# Fitting a nanobody to an acyl carrier protein

A tyrosine, offering both an aromatic ring and a hydroxyl, stands out on a mostly helical face of our target, an acyl carrier protein from Lentzea. Leucines and polar side chains share that surface.

Target sequence: MSEVFVEVADLVGQVTDLPAEEIAADARFDSLANWTSYDALRLLTGIEQKFAVRLDLQEYFAIKDVGGLVAAVASAQEKSG

Starting nanobody: QVQLQESGGGLVQPGGSLRLSCAASGDYSRIEYMGWYRQAPGHQRELVAVKDPGGNTFYTESVKGRFTISRDNARKMVYLQMNSLKPEDTAVYYCNAIRVFTVAGRLISADYWGQGTQVTVSS

Backbone model:
């Protein structure tokens, strides 16, 4: 498990009220109960604050699963470094 | 505290245009995201467009190319230009502003909503 994955899973768990250890890399956002575009925005701002990155909104809302989000965060960190 | 007031809604024929306005008052400087949601009868409120502090925008797929969100920080206004309107765009449109921050590892969110403005597109 990457350090980025662990932190992303923690934030996803906070937004969804799920235990972070239950968040798998292949977990799809659209399979989460009551997942809304508002929850997606809450997660995004948490990600951007935690990792000090800015994600493109169009690309962010196109991300389908937790692993895709981890990859986007890692990519954004490399570009800001 | 932020207070939001929408205006500019109305009745329009298919293919027509409307420009919605949202006037913000209060502590505008701490808003991270501003945007527009809409809610049709029997449906959940859905995101239409949002703009971040850096000028990034998102539009839901059904409005891409037809709607444009813009922001005038000096006047504390956000706008939604709606072109090529369709009957399925009929809804109450809400202006929204979001603050989200992390305290001791926890997400804290505060959001603000206007009262809504009705947009009706009918032949």
């Amino acid at each position: 498990m990457s350090e980025v994955f662990v932190e992303v899973a923690d934030l996803v768990g906070q937004v969804t009220d799920l235990p972070a250890e239950e968040i798998a890399a292949d977990a799809r956002f659209d399979s989460l109960a009551n997942w809304t575009s508002y929850d997606a925005l809450r997660l995004l701002t948490g990600i951007e604050q935690k990792f000090a990155v800015r994600l493109d909104l169009q690309e962010y809302f196109a991300i389908k699963d937790v692993g895709g989000l981890v990859a986007a965060v890692a990519s954004a960190q490399e570009k800001s470094g | 505290q932020v207070q939001l007031q929408e205006s500019g809604g109305g009745l329009v024929q298919p293919g027509g245009s409307l420009r919605l306005s949202c006037a913000a008052s209060g502590d505008y400087s701490r808003i991270e995201y501003m945007g527009w949601y809409r809610q049709a009868p029997g449906h959940q409120r859905e995101l239409v467009a949002v703009k971040d502090p850096g000028g990034n925008t998102f539009y839901t797929e059904s409005v891409k190319g037809r709607f444009t969100i813009s922001r005038d920080n000096a006047r504390k206004m956000v706008y939604l230009q709606m072109n090529s309107l369709k009957p399925e765009d009929t809804a109450v449109y809400y202006c929204n502003a979001i603050r989200v921050f992390t305290v001791a590892g926890r997400l804290i969110s505060a959001d603000y909503w206007g009262q809504g403005t009705q947009v009706t597109v009918s032949s």

All structures and binding effects here are computed, not measured. Numbering runs sequentially along each chain rather than following an antibody scheme. Each round makes substitutions in the baseline, the best design so far, within its binding loops (CDR1, CDR2 and CDR3).

## Round 1: S to Q at position 109

Problem: S109 in CDR3 grazes target Y38 and R42. Is binding with glutamine tighter, looser or the same?

Solution: About the same, by prediction, so serine stays. Q109 hydrogen-bonds to target T45 and the R42 backbone, perhaps only repaying the cost of shedding water.

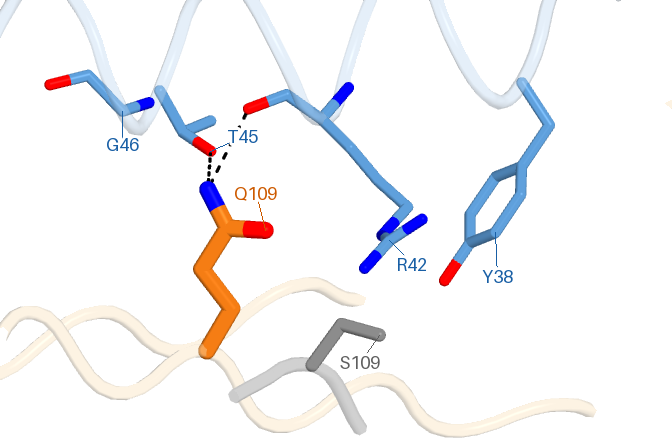
S to Q at position 109 near target Y38, R42 and T45, with the old side chain gray, the new orange and target residues blue. Dashes in these pictures mark polar contacts in a single prediction; a bond that most other predictions lack is treated as absent in the text.

## Round 2: G to A at position 105

Problem: G105 in CDR3 brushes target Q14. Does alanine strengthen binding?

Solution: Yes, predicted binding strengthens, and A105 joins the baseline. Its backbone hydrogen-bonds to target Q14, while binder N56 gains bonds to the target backbone at L55 and L57. Alanine, less flexible than glycine, may steady the loop.

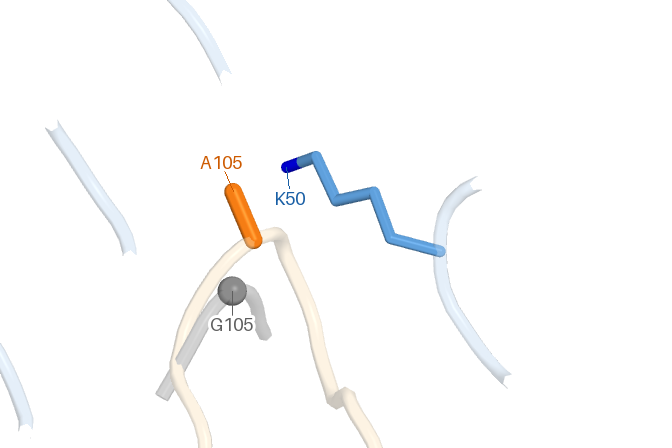
G to A at position 105, with target K50.

## Round 3: D to M at position 52, N to S at position 56

Problem: In CDR2, D52 forms a salt bridge with target R54, while N56 bonds to the target backbone and rests on L57. Are methionine and serine likely to make the binder stickier?

Solution: No, it is predicted to be less sticky, and both are dropped. Each touches target L57, but the salt bridge and the bond to target L55 disappear. Either substitution could be responsible.

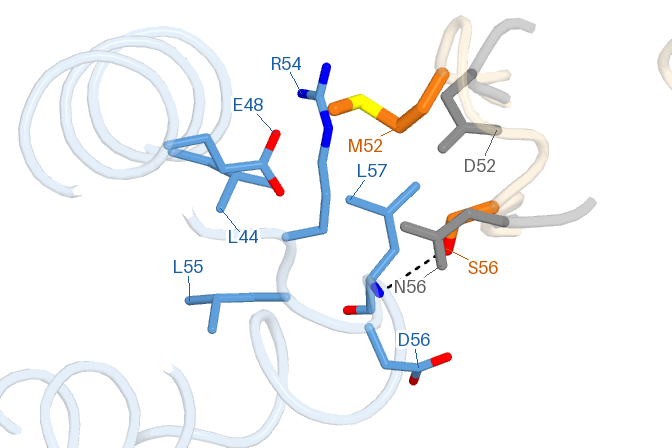
D to M at position 52 and N to S at position 56, with target R54, L55 and L57.

## Round 4: T to M at position 57, L to H at position 107

Problem: Binder T57 skims target L57 and Q58. Binder L107 lies against target L11 and Q14, its backbone bonding to Q14. Can the methionine and histidine variant out-bind the baseline?

Solution: No, it ties in the prediction, and neither is kept. M57 remains peripheral, while H107 moves to target Q49, possibly offsetting the lost Q14 bonds.

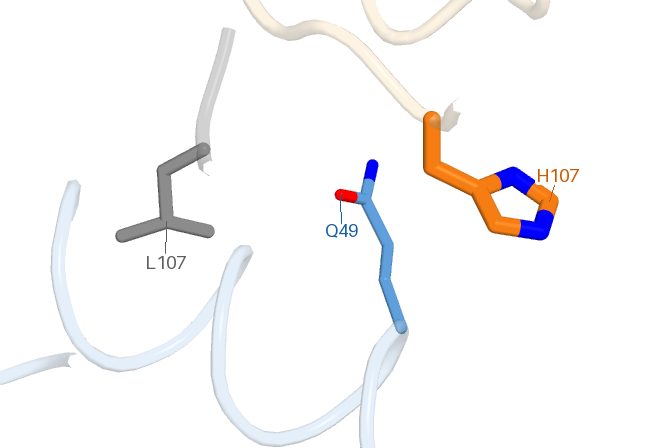
L to H at position 107 near target Q49, with the old binder overlaid on the new pose.

## Round 5: N to I at position 56

Problem: Binder N56 hydrogen-bonds to the target loop's backbone at L55 and to nearby L57. What is the verdict on isoleucine: tighter, looser or the same?

Solution: Looser, as modelled, so asparagine stays. No reliable pose emerges, though isoleucine's inability to form side-chain hydrogen bonds is a plausible cause.

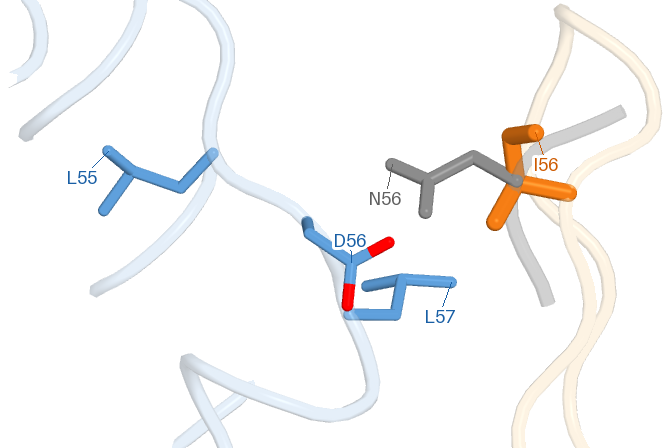
N to I at position 56, with target L55, D56 and L57.

## Round 6: I to V at position 98

Problem: I98 in CDR3 leans on target R42. Does valine strengthen binding?

Solution: No, predicted binding stays about the same, and isoleucine remains. V98 settles against target L41 and T45, suggesting that a smaller nonpolar group also fits.

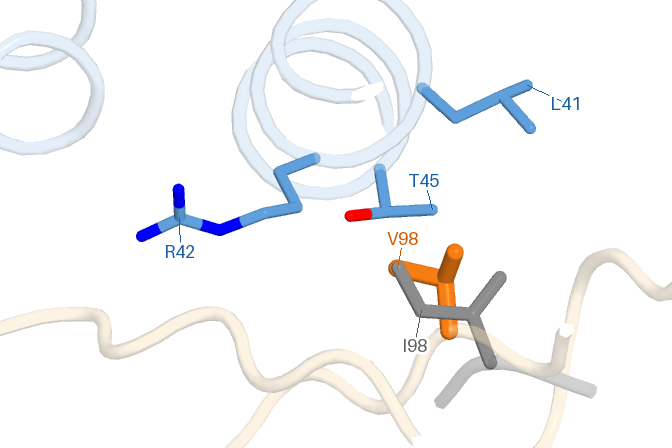
I to V at position 98, with target L41, R42 and T45.

## Round 7: N to V at position 56

Problem: Binder N56 holds the backbone of target L55 and L57. Is valine likely to be stickier?

Solution: No, it is expected to be less sticky and is discarded. The pose is too uncertain to interpret, but valine, like isoleucine, lacks a polar side chain.

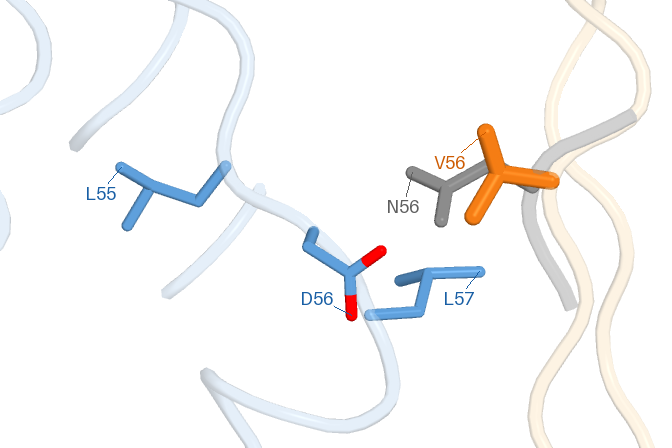
N to V at position 56, with target L55, D56 and L57.

## Round 8: Y to N at position 33

Problem: Y33 in CDR1 covers target L41, L44, T45 and L57 and hydrogen-bonds to E48. Can the asparagine variant out-bind the baseline?

Solution: No, its predicted binding falls short, so tyrosine stays. N33 only bonds to target T45, and is probably too small and polar to cover the leucines.

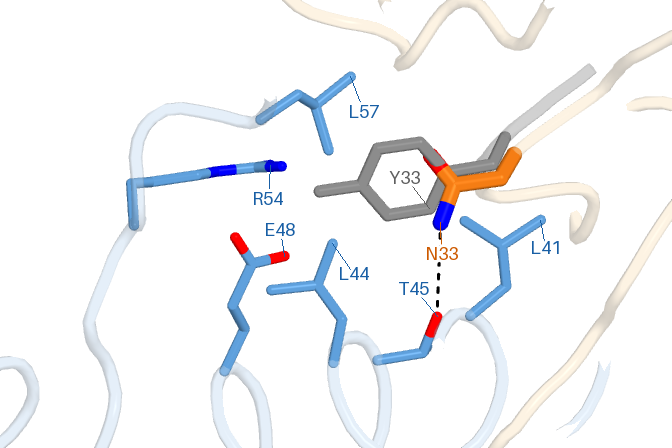
Y to N at position 33, with target L41, L44, T45, E48 and L57.

## Round 9: F to W at position 101

Problem: F101 in CDR3 just reaches target Q49. Is binding with tryptophan tighter, looser or the same?

Solution: Tighter, by prediction, and W101 enters the baseline. It has no lasting target contact, so the effect may be indirect. Binder Y33 trades its bond to target E48 for T45, while binder Y59 and K64 gain contacts with target Q58.

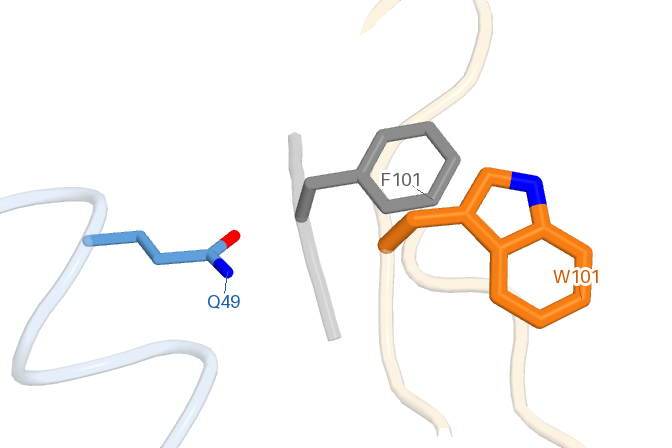
F to W at position 101, with target Q49.

## Round 10: F to N at position 58

Problem: F58 in CDR2 nestles against target L57, Q58 and F61. Does asparagine strengthen binding?

Solution: No, computed binding weakens, and phenylalanine remains. N58 keeps the same neighbors, but a small amide probably suits this largely oily patch less well than a ring.

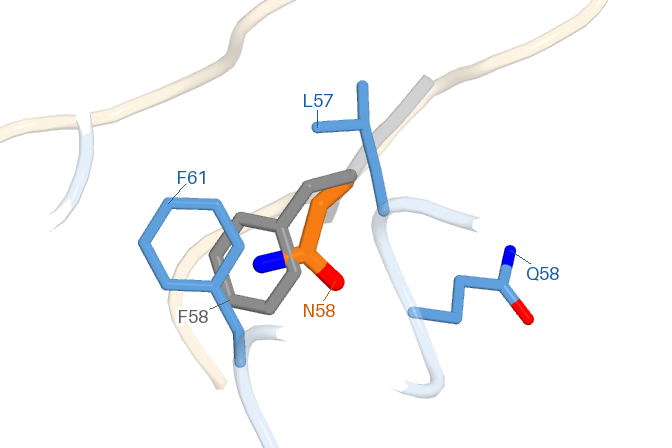
F to N at position 58, with target L57, Q58 and F61.

## Round 11: N to M at position 56

Problem: Besides bonding to the target backbone, binder N56 now rests on target D56 and L57. Is methionine likely to be stickier?

Solution: No, it is modelled as less sticky, and the baseline stands. M56 lies along target L55, D56 and L57 without hydrogen bonds, suggesting that packing cannot replace them.

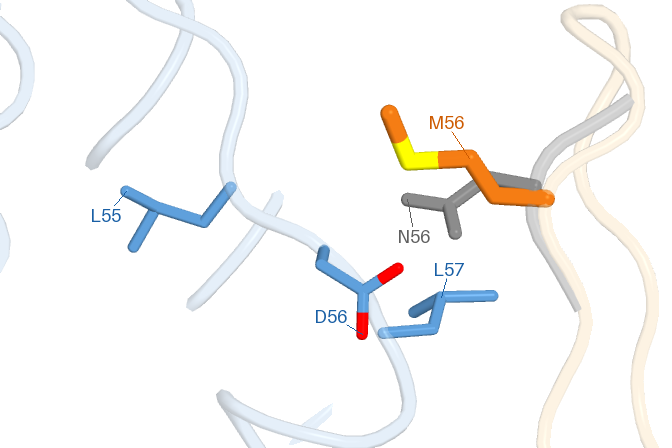
N to M at position 56, with target L55, D56 and L57.

## Round 12: E to N at position 32

Problem: E32 in CDR1 only grazes target T45. Can the asparagine variant out-bind the baseline?

Solution: Yes, it is predicted to, and N32 is carried forward. It also just grazes T45, and binder T102 loses a bond to target Q49. The contacts do not explain the gain.

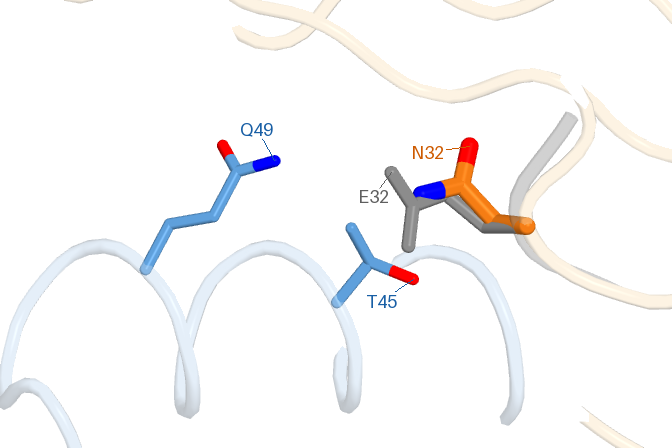
E to N at position 32, with target T45 and Q49.

## Round 13: L to I at position 107

Problem: L107 in CDR3 sits on target L11 and G46, its backbone bonded to Q14. Is binding with isoleucine tighter, looser or the same?

Solution: About the same, as computed, so leucine stays. I107 keeps those contacts and adds packing against target Q14 and R42, perhaps offset by binder V50 leaving target L41.

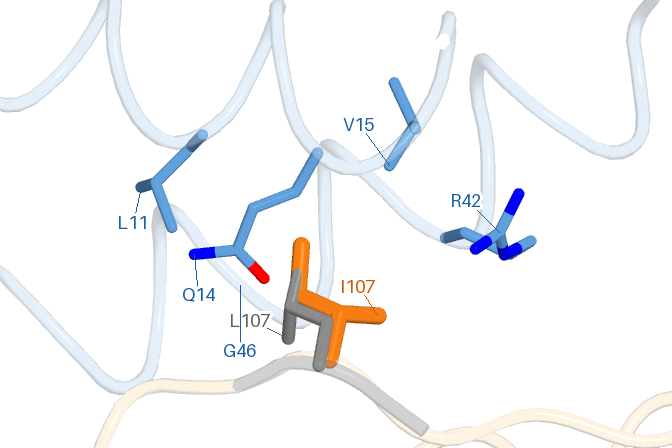
L to I at position 107, with target L11, Q14, R42 and G46.

## Round 14: F to W at position 58

Problem: Binder F58 presses against target L57, Q58 and F61. Does the larger tryptophan strengthen binding?

Solution: No, predicted binding weakens, and the substitution is dropped. W58 touches the same residues, but binder Y33 shifts and binder Y37 loses its bond to target S37. The extra bulk may unsettle the interface.

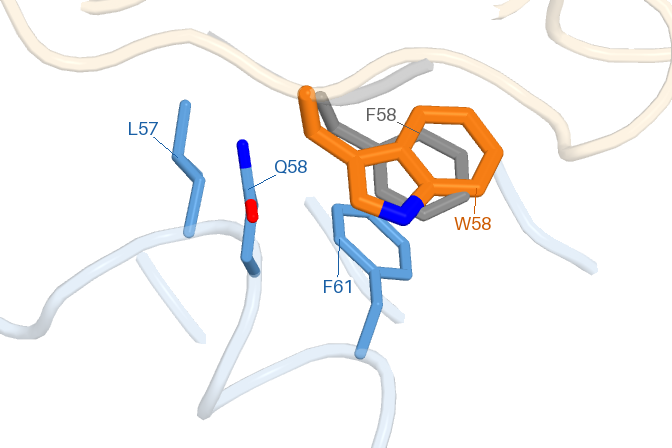
F to W at position 58, with target L57, Q58 and F61.

## Round 15: D to E at position 111

Problem: D111 in CDR3 lies against target Y38. Is glutamate likely to make the binder stickier?

Solution: Yes, it is expected to be stickier, and E111 joins the baseline. It still contacts Y38, now joined by binder S109. The longer side chain, with the same charge, may help the loop settle around the ring.

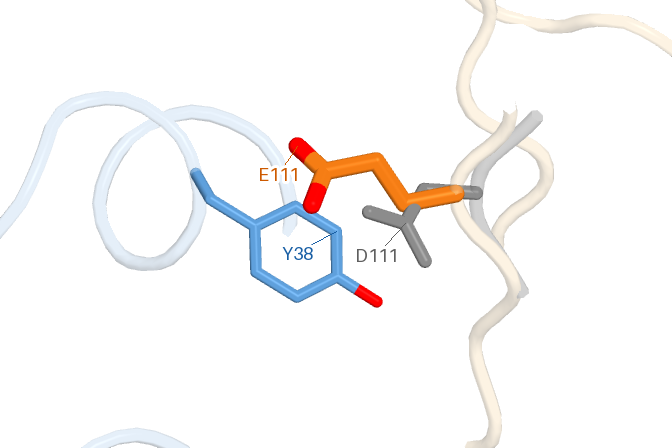
D to E at position 111, with target Y38.

## Round 16: N to E at position 32, L to I at position 107

Problem: Binder N32 brushes target T45, while binder L107 contacts target L11, Q14 and G46. Can the glutamate and isoleucine variant out-bind the baseline?

Solution: Yes, in the prediction it can, and both are kept. I107 adds target R42, binder T102 meets target Q49, and the backbone of binder A110 bonds to target Y38. These contacts may outweigh E32 sitting near the like-charged target E48. Neither substitution earns sole credit: on earlier baselines, isoleucine tied and asparagine beat glutamate.

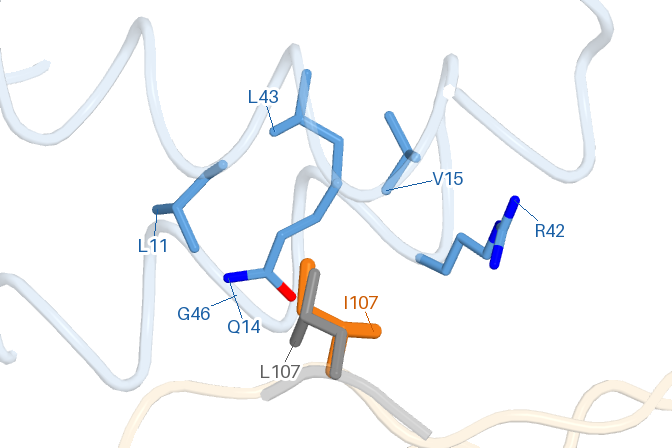
L to I at position 107, with target L11, Q14, V15, R42 and G46.

## What this target wants

The best design comes from round 16 and is predicted to bind far better than the start. It carries A105, W101, I107 and E111, with position 32 back to glutamate.

Final sequence: QVQLQESGGGLVQPGGSLRLSCAASGDYSRIEYMGWYRQAPGHQRELVAVKDPGGNTFYTESVKGRFTISRDNARKMVYLQMNSLKPEDTAVYYCNAIRVWTVAARIISAEYWGQGTQVTVSS

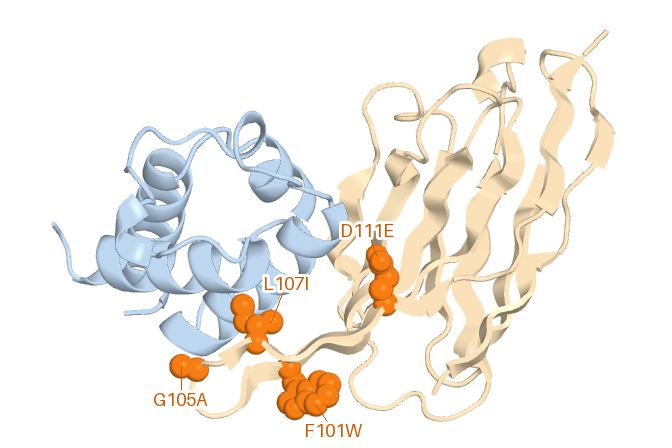
The final complex, with the target pale blue, the binder pale orange and side chains that differ from the start as orange spheres.

The predictions favor three binder anchors: tyrosine at 33 over target L41 and L44, asparagine at 56 bonding to the target backbone at L55 and L57, and phenylalanine at 58 against target L57, Q58 and F61.

In CDR3, they favor alanine at 105 by target Q14, glutamate at 111 against target Y38, and tryptophan at 101 despite its lack of steady contact. Branched nonpolar side chains suit 98 and 107. In CDR1, the preference at 32 appears to depend on context.

They argue against nonpolar side chains at 56, a small amide at 33 or 58, a bulkier ring at 58, and methionine at 52 paired with serine at 56. Added contacts alone do not ensure better predicted binding.